The target is L-rhamnose mutarotase from Actinomycetes.

Target sequence: MRIALHTRVRADRVDAYEQAHREVPAELTRAIRAAGCTSWTIWRSGTELFHLLECEDYASLLAALEKLPVNMAWQARMAELLDVVHDYSDEGADAGLPVVWQL

Starting nanobody, numbered sequentially along its chain: QVQLVESGGGSVQAGGSLRLSCAASGNVLSIIALGWFRQAPGKEREGVAALLKAGGRTYYADSVKGRFTVSLDNAKNTVYLQMNSLKPEDTALYYCAAGVFIWEARSFSEKGYRYWGQGTQVTVSA

Predicted starting complex, target first:
Amino acid sequence: MRIALHTRVRADRVDAYEQAHREVPAELTRAIRAAGCTSWTIWRSGTELFHLLECEDYASLLAALEKLPVNMAWQARMAELLDVVHDYSDEGADAGLPVVWQL
Amino acid sequence: QVQLVESGGGSVQAGGSLRLSCAASGNVLSIIALGWFRQAPGKEREGVAALLKAGGRTYYADSVKGRFTVSLDNAKNTVYLQMNSLKPEDTALYYCAAGVFIWEARSFSEKGYRYWGQGTQVTVSA
Repeated sequence: MRIALHTRVRADRVDAYEQAHREVPAELTRAIRAAGCTSWTIWRSGTELFHLLECEDYASLLAALEKLPVNMAWQARMAELLDVVHDYSDEGADAGLPVVWQL
Repeated sequence: QVQLVESGGGSVQAGGSLRLSCAASGNVLSIIALGWFRQAPGKEREGVAALLKAGGRTYYADSVKGRFTVSLDNAKNTVYLQMNSLKPEDTALYYCAAGVFIWEARSFSEKGYRYWGQGTQVTVSA
């Protein structure tokens, strides 16, 4: 399944965000793959971040990561670098952003 | 899993103050965000205030800015909502909520919060 996410980096934390992603812990990457995530790409335009994940089951991925200490540390680190994005829509949405069209 | 228990609700006259508490237990280390939501009779539940646990950044709905303050006591794993200058339109059932993944966090989307309390009633009389 494909999951699209939109996140936003704080304006004064762009370089720190990119540096952190050069050193993603190997234990975290292994856990993401073991949970059935085959691809996770993040694009940046200014402070805007766009994610595309390909995974077998997104709920299972989150359940596997939620209790993992290396993930908890990573989430806390990312929370210092990111802004919380404004709500776009809750209506009828799957996990992440709603699909408008798919070839 | 995380449990959330709200307290501190009650009745107060317009212009009064209340402080709500929300005690978190269970896997509290997984929490990255804490939020307050409210639901007035006949209305949809709406976000009121939120706090990112790391770094302590706070967010407020426009209708409560300058009147409400969210804060966290990390040692007690307890989030507070200080509500000042209360108005009858603040009457609602107030919920505490916890988020565990930063990439799902939104200012006031319920979607970003995986764990919810039972709610505490706040009633503001004219």

All structures and outcomes here are computed predictions, not measurements.

The first candidate puts isoleucine in place of Trp103 and phenylalanine in place of Arg106, both in the binder's CDR3. I'd call the pair a heavy loser for predicted binding. Isoleucine still meets the target's Leu5, Trp40 and Tyr58, but gives up tryptophan's reach to Leu62, Leu65 and Gln75 and its hydrogen bond to Tyr58. Phenylalanine forfeits arginine's bond to the backbone of the target's His6. Either loss could matter, and the starting design remains the current lead.

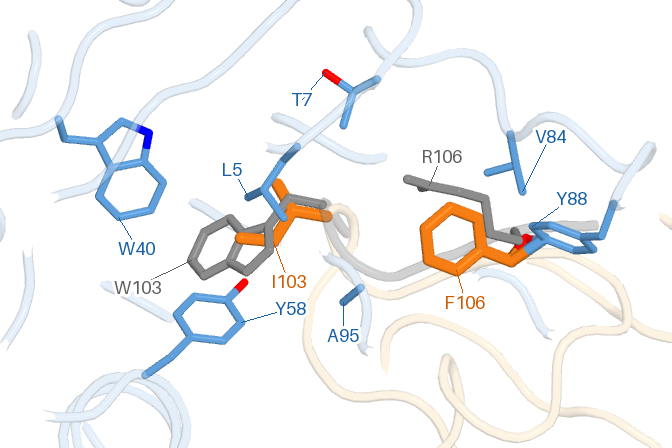
Isoleucine in place of Trp103 and phenylalanine in place of Arg106 near the target's Leu5, Trp40, Tyr58 and Val84, with old side chains gray, new ones orange and target residues blue. Here and below, any dashes link polar atoms that lie close in one sampled model; some don't hold up in repeat predictions, and the text doesn't count them.

With phenylalanine in place of Tyr115 in CDR3, the binder is thought to be less able to bind the target. The ring still rests against the target's Glu66, but the hydrogen bond disappears with the hydroxyl, suggesting that this carboxylate needs a donor.

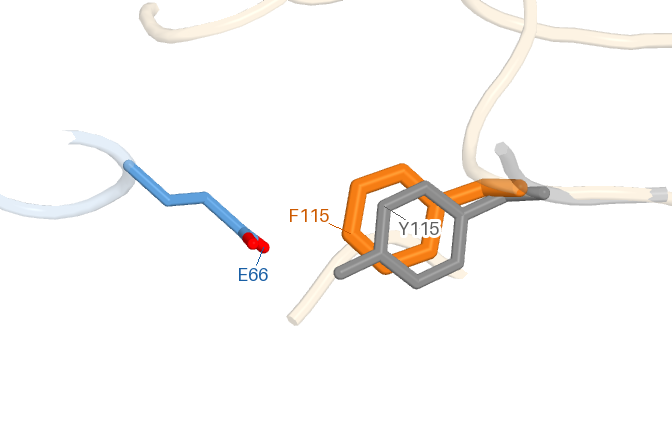
Phenylalanine in place of Tyr115, beside the target's Glu66.

Should the binder carry alanine in place of Val100 in CDR3, its affinity is expected to fall. Both residues touch the target's Glu66, so the contacts explain little, though branched valine may fill the space better.

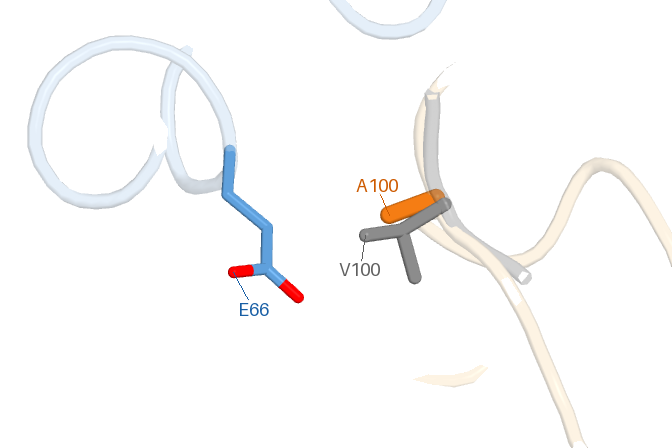
Alanine in place of Val100, beside the target's Glu66.

A candidate with glycine in place of Ala54 in CDR2, isoleucine in place of Trp103 and leucine in place of Glu104 in CDR3 shows essentially unchanged predicted binding. Glycine loses contact with the target's Ala76, and both hydrogen bonds to its Tyr58 vanish. However, isoleucine settles against the target's Leu5, Thr7, Trp40 and His51, leucine leans on Tyr58, and the binder's Lys111 pairs with the target's Asp94. These gains may compensate, so tryptophan is replaceable in some settings. The mutations are not retained.

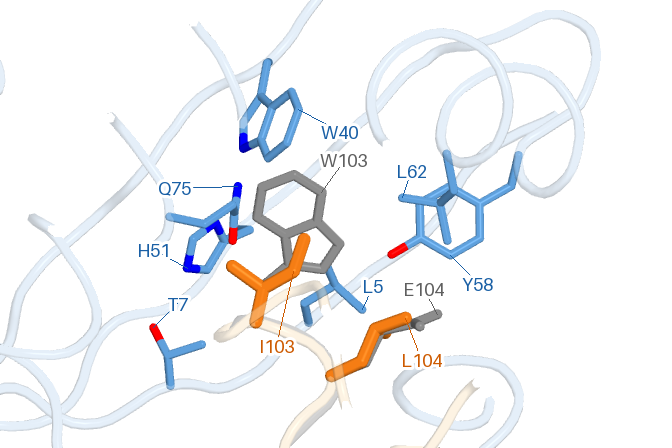
Isoleucine in place of Trp103 and leucine in place of Glu104, among the target's Leu5, Thr7, Trp40, His51 and Tyr58.

Introduced into CDR3, arginine in place of Glu110 improves the computed affinity. Glutamate only grazes the target's Asp90, whereas arginine lies against it and adds a hydrogen bond through its own backbone. The binder's Phe108 also gains a backbone bond with the target's Asp87. Reversing a negative charge probably lets CDR3 settle along this acidic loop, and the candidate becomes the current lead.

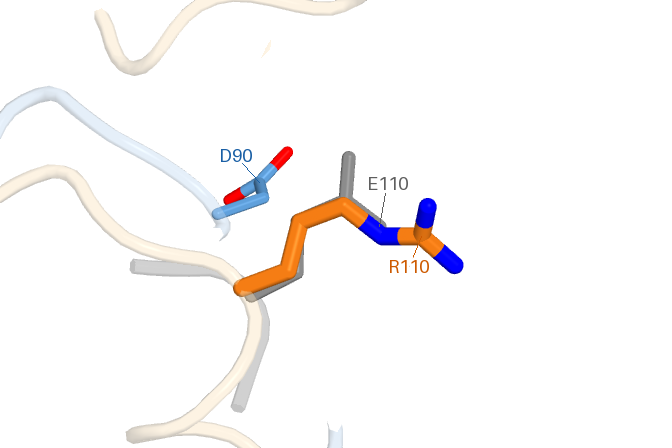
Arginine in place of Glu110, beside the target's Asp90.

Histidine in place of Phe101 in CDR3: a much worse binder, by prediction. Phenylalanine lies against the target's helical residues Leu62, Leu65 and Glu66, while histidine merely brushes Gln75. A smaller, polar ring seems a poor match for the leucines.

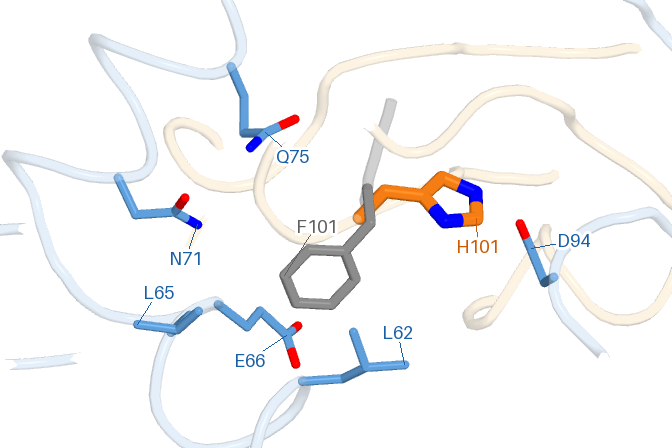
Histidine in place of Phe101, near the target's Leu62, Leu65, Glu66 and Gln75.

I'd call glutamine in place of Ser107 with leucine in place of Arg114, both in CDR3, a loser for modelled binding. Glutamine keeps the backbone pairing with the target's Val85 but trades serine's hydrogen bond to His86 for one to the Val84 backbone. The binder's Phe108 and Ser109 lose their backbone bonds with the target's Asp87. A bulkier residue may disturb that alignment, although position 114, making only faint contact either way, cannot be excluded.

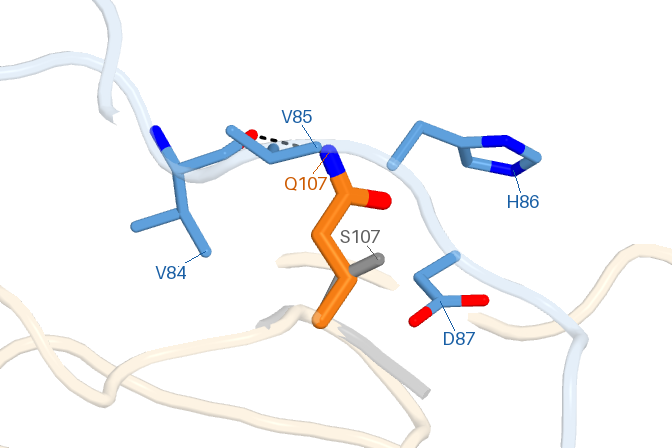
Glutamine in place of Ser107, along the target's Val84, Val85, His86 and Asp87.

Glycine in place of Ala54, on its own, is thought to leave the binder about as able to bind. In the current lead, alanine only skims the target's Ala76, Ala79 and Glu80, and glycine still skims the latter two. The methyl group appears to add little, and the lead stands.

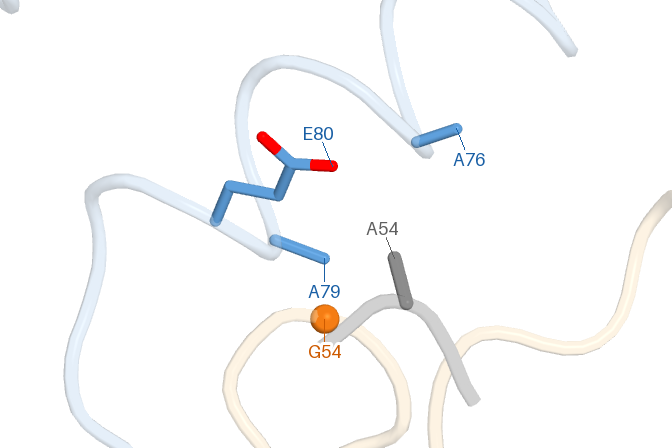
Glycine in place of Ala54, near the target's Ala76, Ala79 and Glu80.

Should the binder carry proline in place of Phe101, its predicted affinity drops steeply. No reliable bound arrangement emerges, so new contacts cannot be read. Proline removes the aromatic ring that covers the target's Leu62 and Leu65 and restricts the backbone, and either could unsettle CDR3.

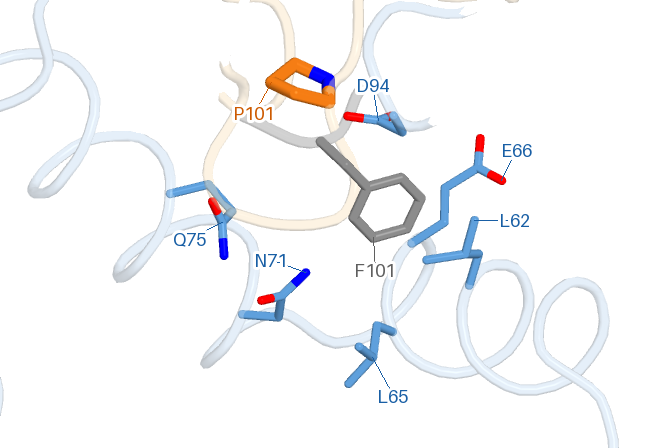
Proline in place of Phe101, with the target's Leu62, Leu65 and Glu66.

A CDR3 candidate with asparagine in place of Phe108, tyrosine in place of Lys111 and valine in place of Arg114 shows sharply reduced predicted binding. Its placement on the target is uncertain. In the current lead, Phe108 contacts the target's Asp87 and Tyr88, Lys111 meets Asp94 and Ala95, and Arg114 contributes little contact. The blame cannot be divided from this candidate alone.

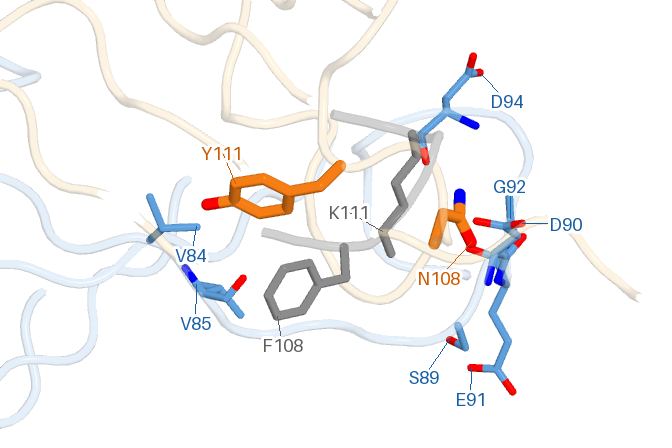
Tyrosine in place of Lys111 and asparagine in place of Phe108, laid onto the earlier design's pose near the target's Val85, Asp90 and Asp94.

Introduced alone, tyrosine in place of Lys111 severely compromises the computed affinity. The ring keeps contact with the target's Ala95 but leaves Asp94 for Tyr58, Ala59 and Leu62, while the binder's Ser107 loses its backbone pairing with the target's Val85. A flexible, positive side chain seems to suit the acidic loop better, and this mutation could account for much of the preceding loss.

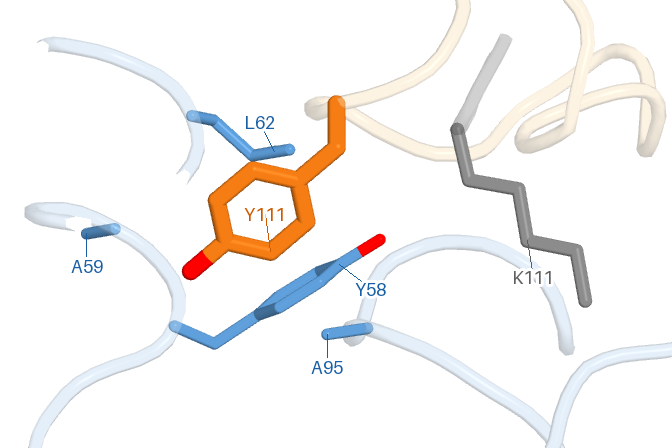
Tyrosine in place of Lys111, with the old binder laid onto the new pose beside the target's Tyr58, Ala59, Leu62 and Ala95.

Leucine in place of Glu104, by itself: a worse predicted binder. Contact with the target's Ala95 survives, but leucine cannot accept a hydrogen bond from its Tyr58. The earlier neutral combination containing this mutation may have depended on the accompanying changes or on its different parent design.

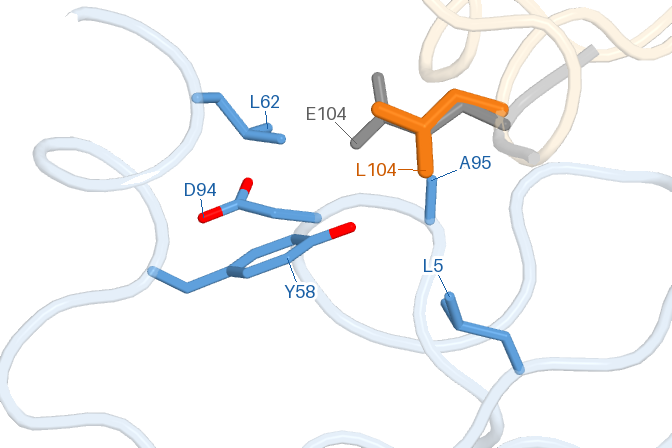
Leucine in place of Glu104, near the target's Tyr58, Asp94 and Ala95.

I'd call threonine in place of Glu104 a loser for predicted binding. It too keeps the target's Ala95 and loses the bond to Tyr58. Polarity alone appears insufficient, with glutamate's reach or charge also needed.

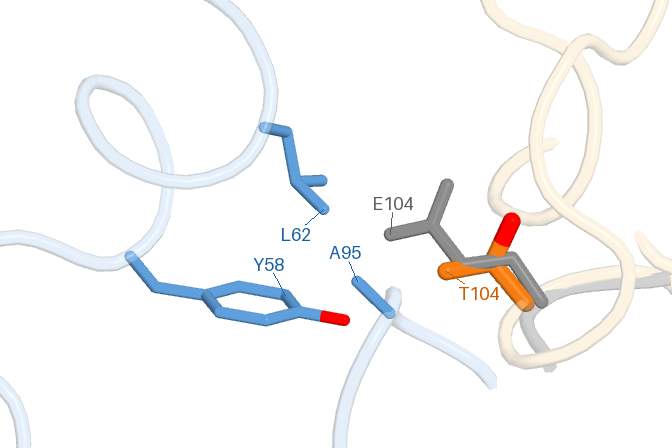
Threonine in place of Glu104, near the target's Tyr58, Leu62 and Ala95.

Glutamine in place of Tyr115 is thought to leave the binder far less able to bind. Although it can donate hydrogen bonds, glutamine makes only glancing contact with the target's Glu66. Taken with the phenylalanine result, this suggests that tyrosine's ring and hydroxyl both count.

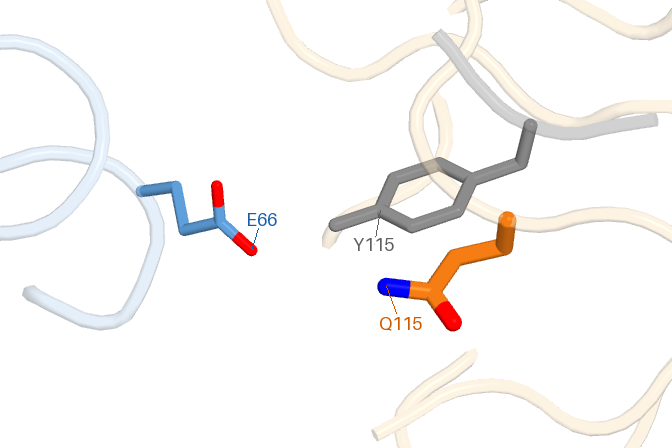
Glutamine in place of Tyr115, beside the target's Glu66.

Should the binder carry leucine in place of Ala33 in CDR1 and glutamate in place of Gly56 in CDR2, its affinity is expected to rise. Neither original residue touches the target consistently, nor does the glutamate. Leucine just reaches the target's Val84, which the binder's Ala105 now also contacts. Snugger nonpolar packing may help, but neither mutation can be credited alone. Both pass into the current lead.

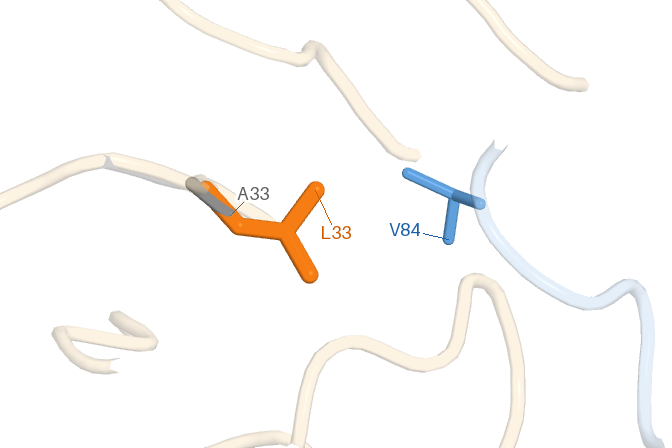
Leucine in place of Ala33, near the target's Val84.

A candidate with valine in place of Ile32 in CDR1, glycine in place of Ala54 in CDR2 and serine in place of Gly112 in CDR3 shows improved predicted binding. Valine preserves contact with the target's Gln75, glycine withdraws from Ala79 and Glu80, and serine makes no lasting contact. Nearby, the binder's Gly55 gains a backbone hydrogen bond to the target's Arg10, and the binder's Arg57 exchanges bonds to the target's backbone for contact with Asp83. A resettled CDR2 may be responsible, though glycine alone was neutral earlier. All three mutations join the current lead.

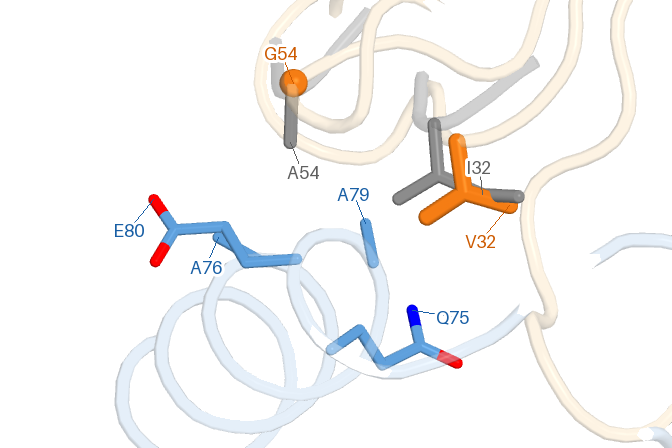
Glycine in place of Ala54 and valine in place of Ile32, near the target's Gln75, Ala76, Ala79 and Glu80.

Introduced into CDR1, tyrosine in place of Ser30 compromises the modelled affinity. It retains serine's contact with the target's Met72 and adds Glu66 and Lys67. The contacts do not explain the decline, and the mutation is dropped.

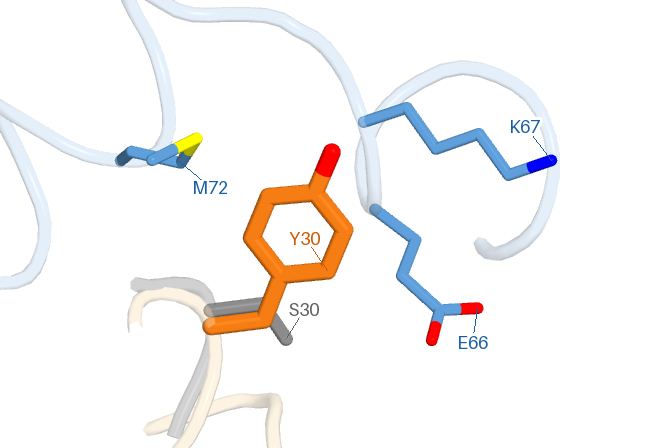
Tyrosine in place of Ser30, against the target's Glu66, Lys67 and Met72.

The best design overall carries Val32, Leu33, Gly54, Glu56, Arg110 and Ser112. It has a confidently modelled interface and is predicted to bind far better than the starting nanobody.

Final sequence: QVQLVESGGGSVQAGGSLRLSCAASGNVLSIVLLGWFRQAPGKEREGVAALLKGGERTYYADSVKGRFTVSLDNAKNTVYLQMNSLKPEDTALYYCAAGVFIWEARSFSRKSYRYWGQGTQVTVSA

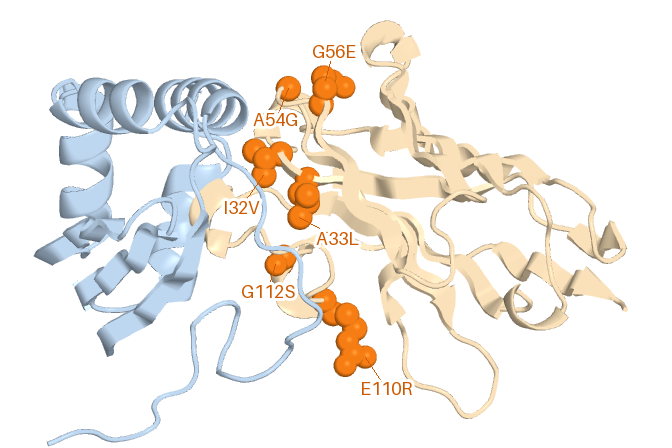
The final complex, with the target pale blue, the binder pale orange and side chains that differ from the start as orange spheres.

The predictions favor a binder whose CDR3 combines nonpolar packing with well-placed polar groups. Phe101 covers the target's Leu62, while the binder's Trp103 spans the target's Leu5, Trp40, Leu62 and Leu65, a site where isoleucine is tolerated in only one of the combinations tried. The target's Tyr58 favors a long acceptor, glutamate, at binder position 104. Its Glu66 favors tyrosine at 115 and valine over alanine at 100.

Along the target's loop from Val85 to Asp94, the predictions favor preserved backbone pairing, probably helped by a small Ser107, and positive side chains at binder positions 110 and 111. In the final model, the binder's Arg106 and Arg110 form salt bridges with the target's Asp87 and Asp90. The changes to avoid are acid at 110, tyrosine at 30 or 111, loss of the phenyl ring at 101, and loss of the hydrogen bonds at 104 and 115. Added contacts alone are a poor guide, since several weaker predicted binders gain a salt bridge from their Arg114 to the target's Glu66.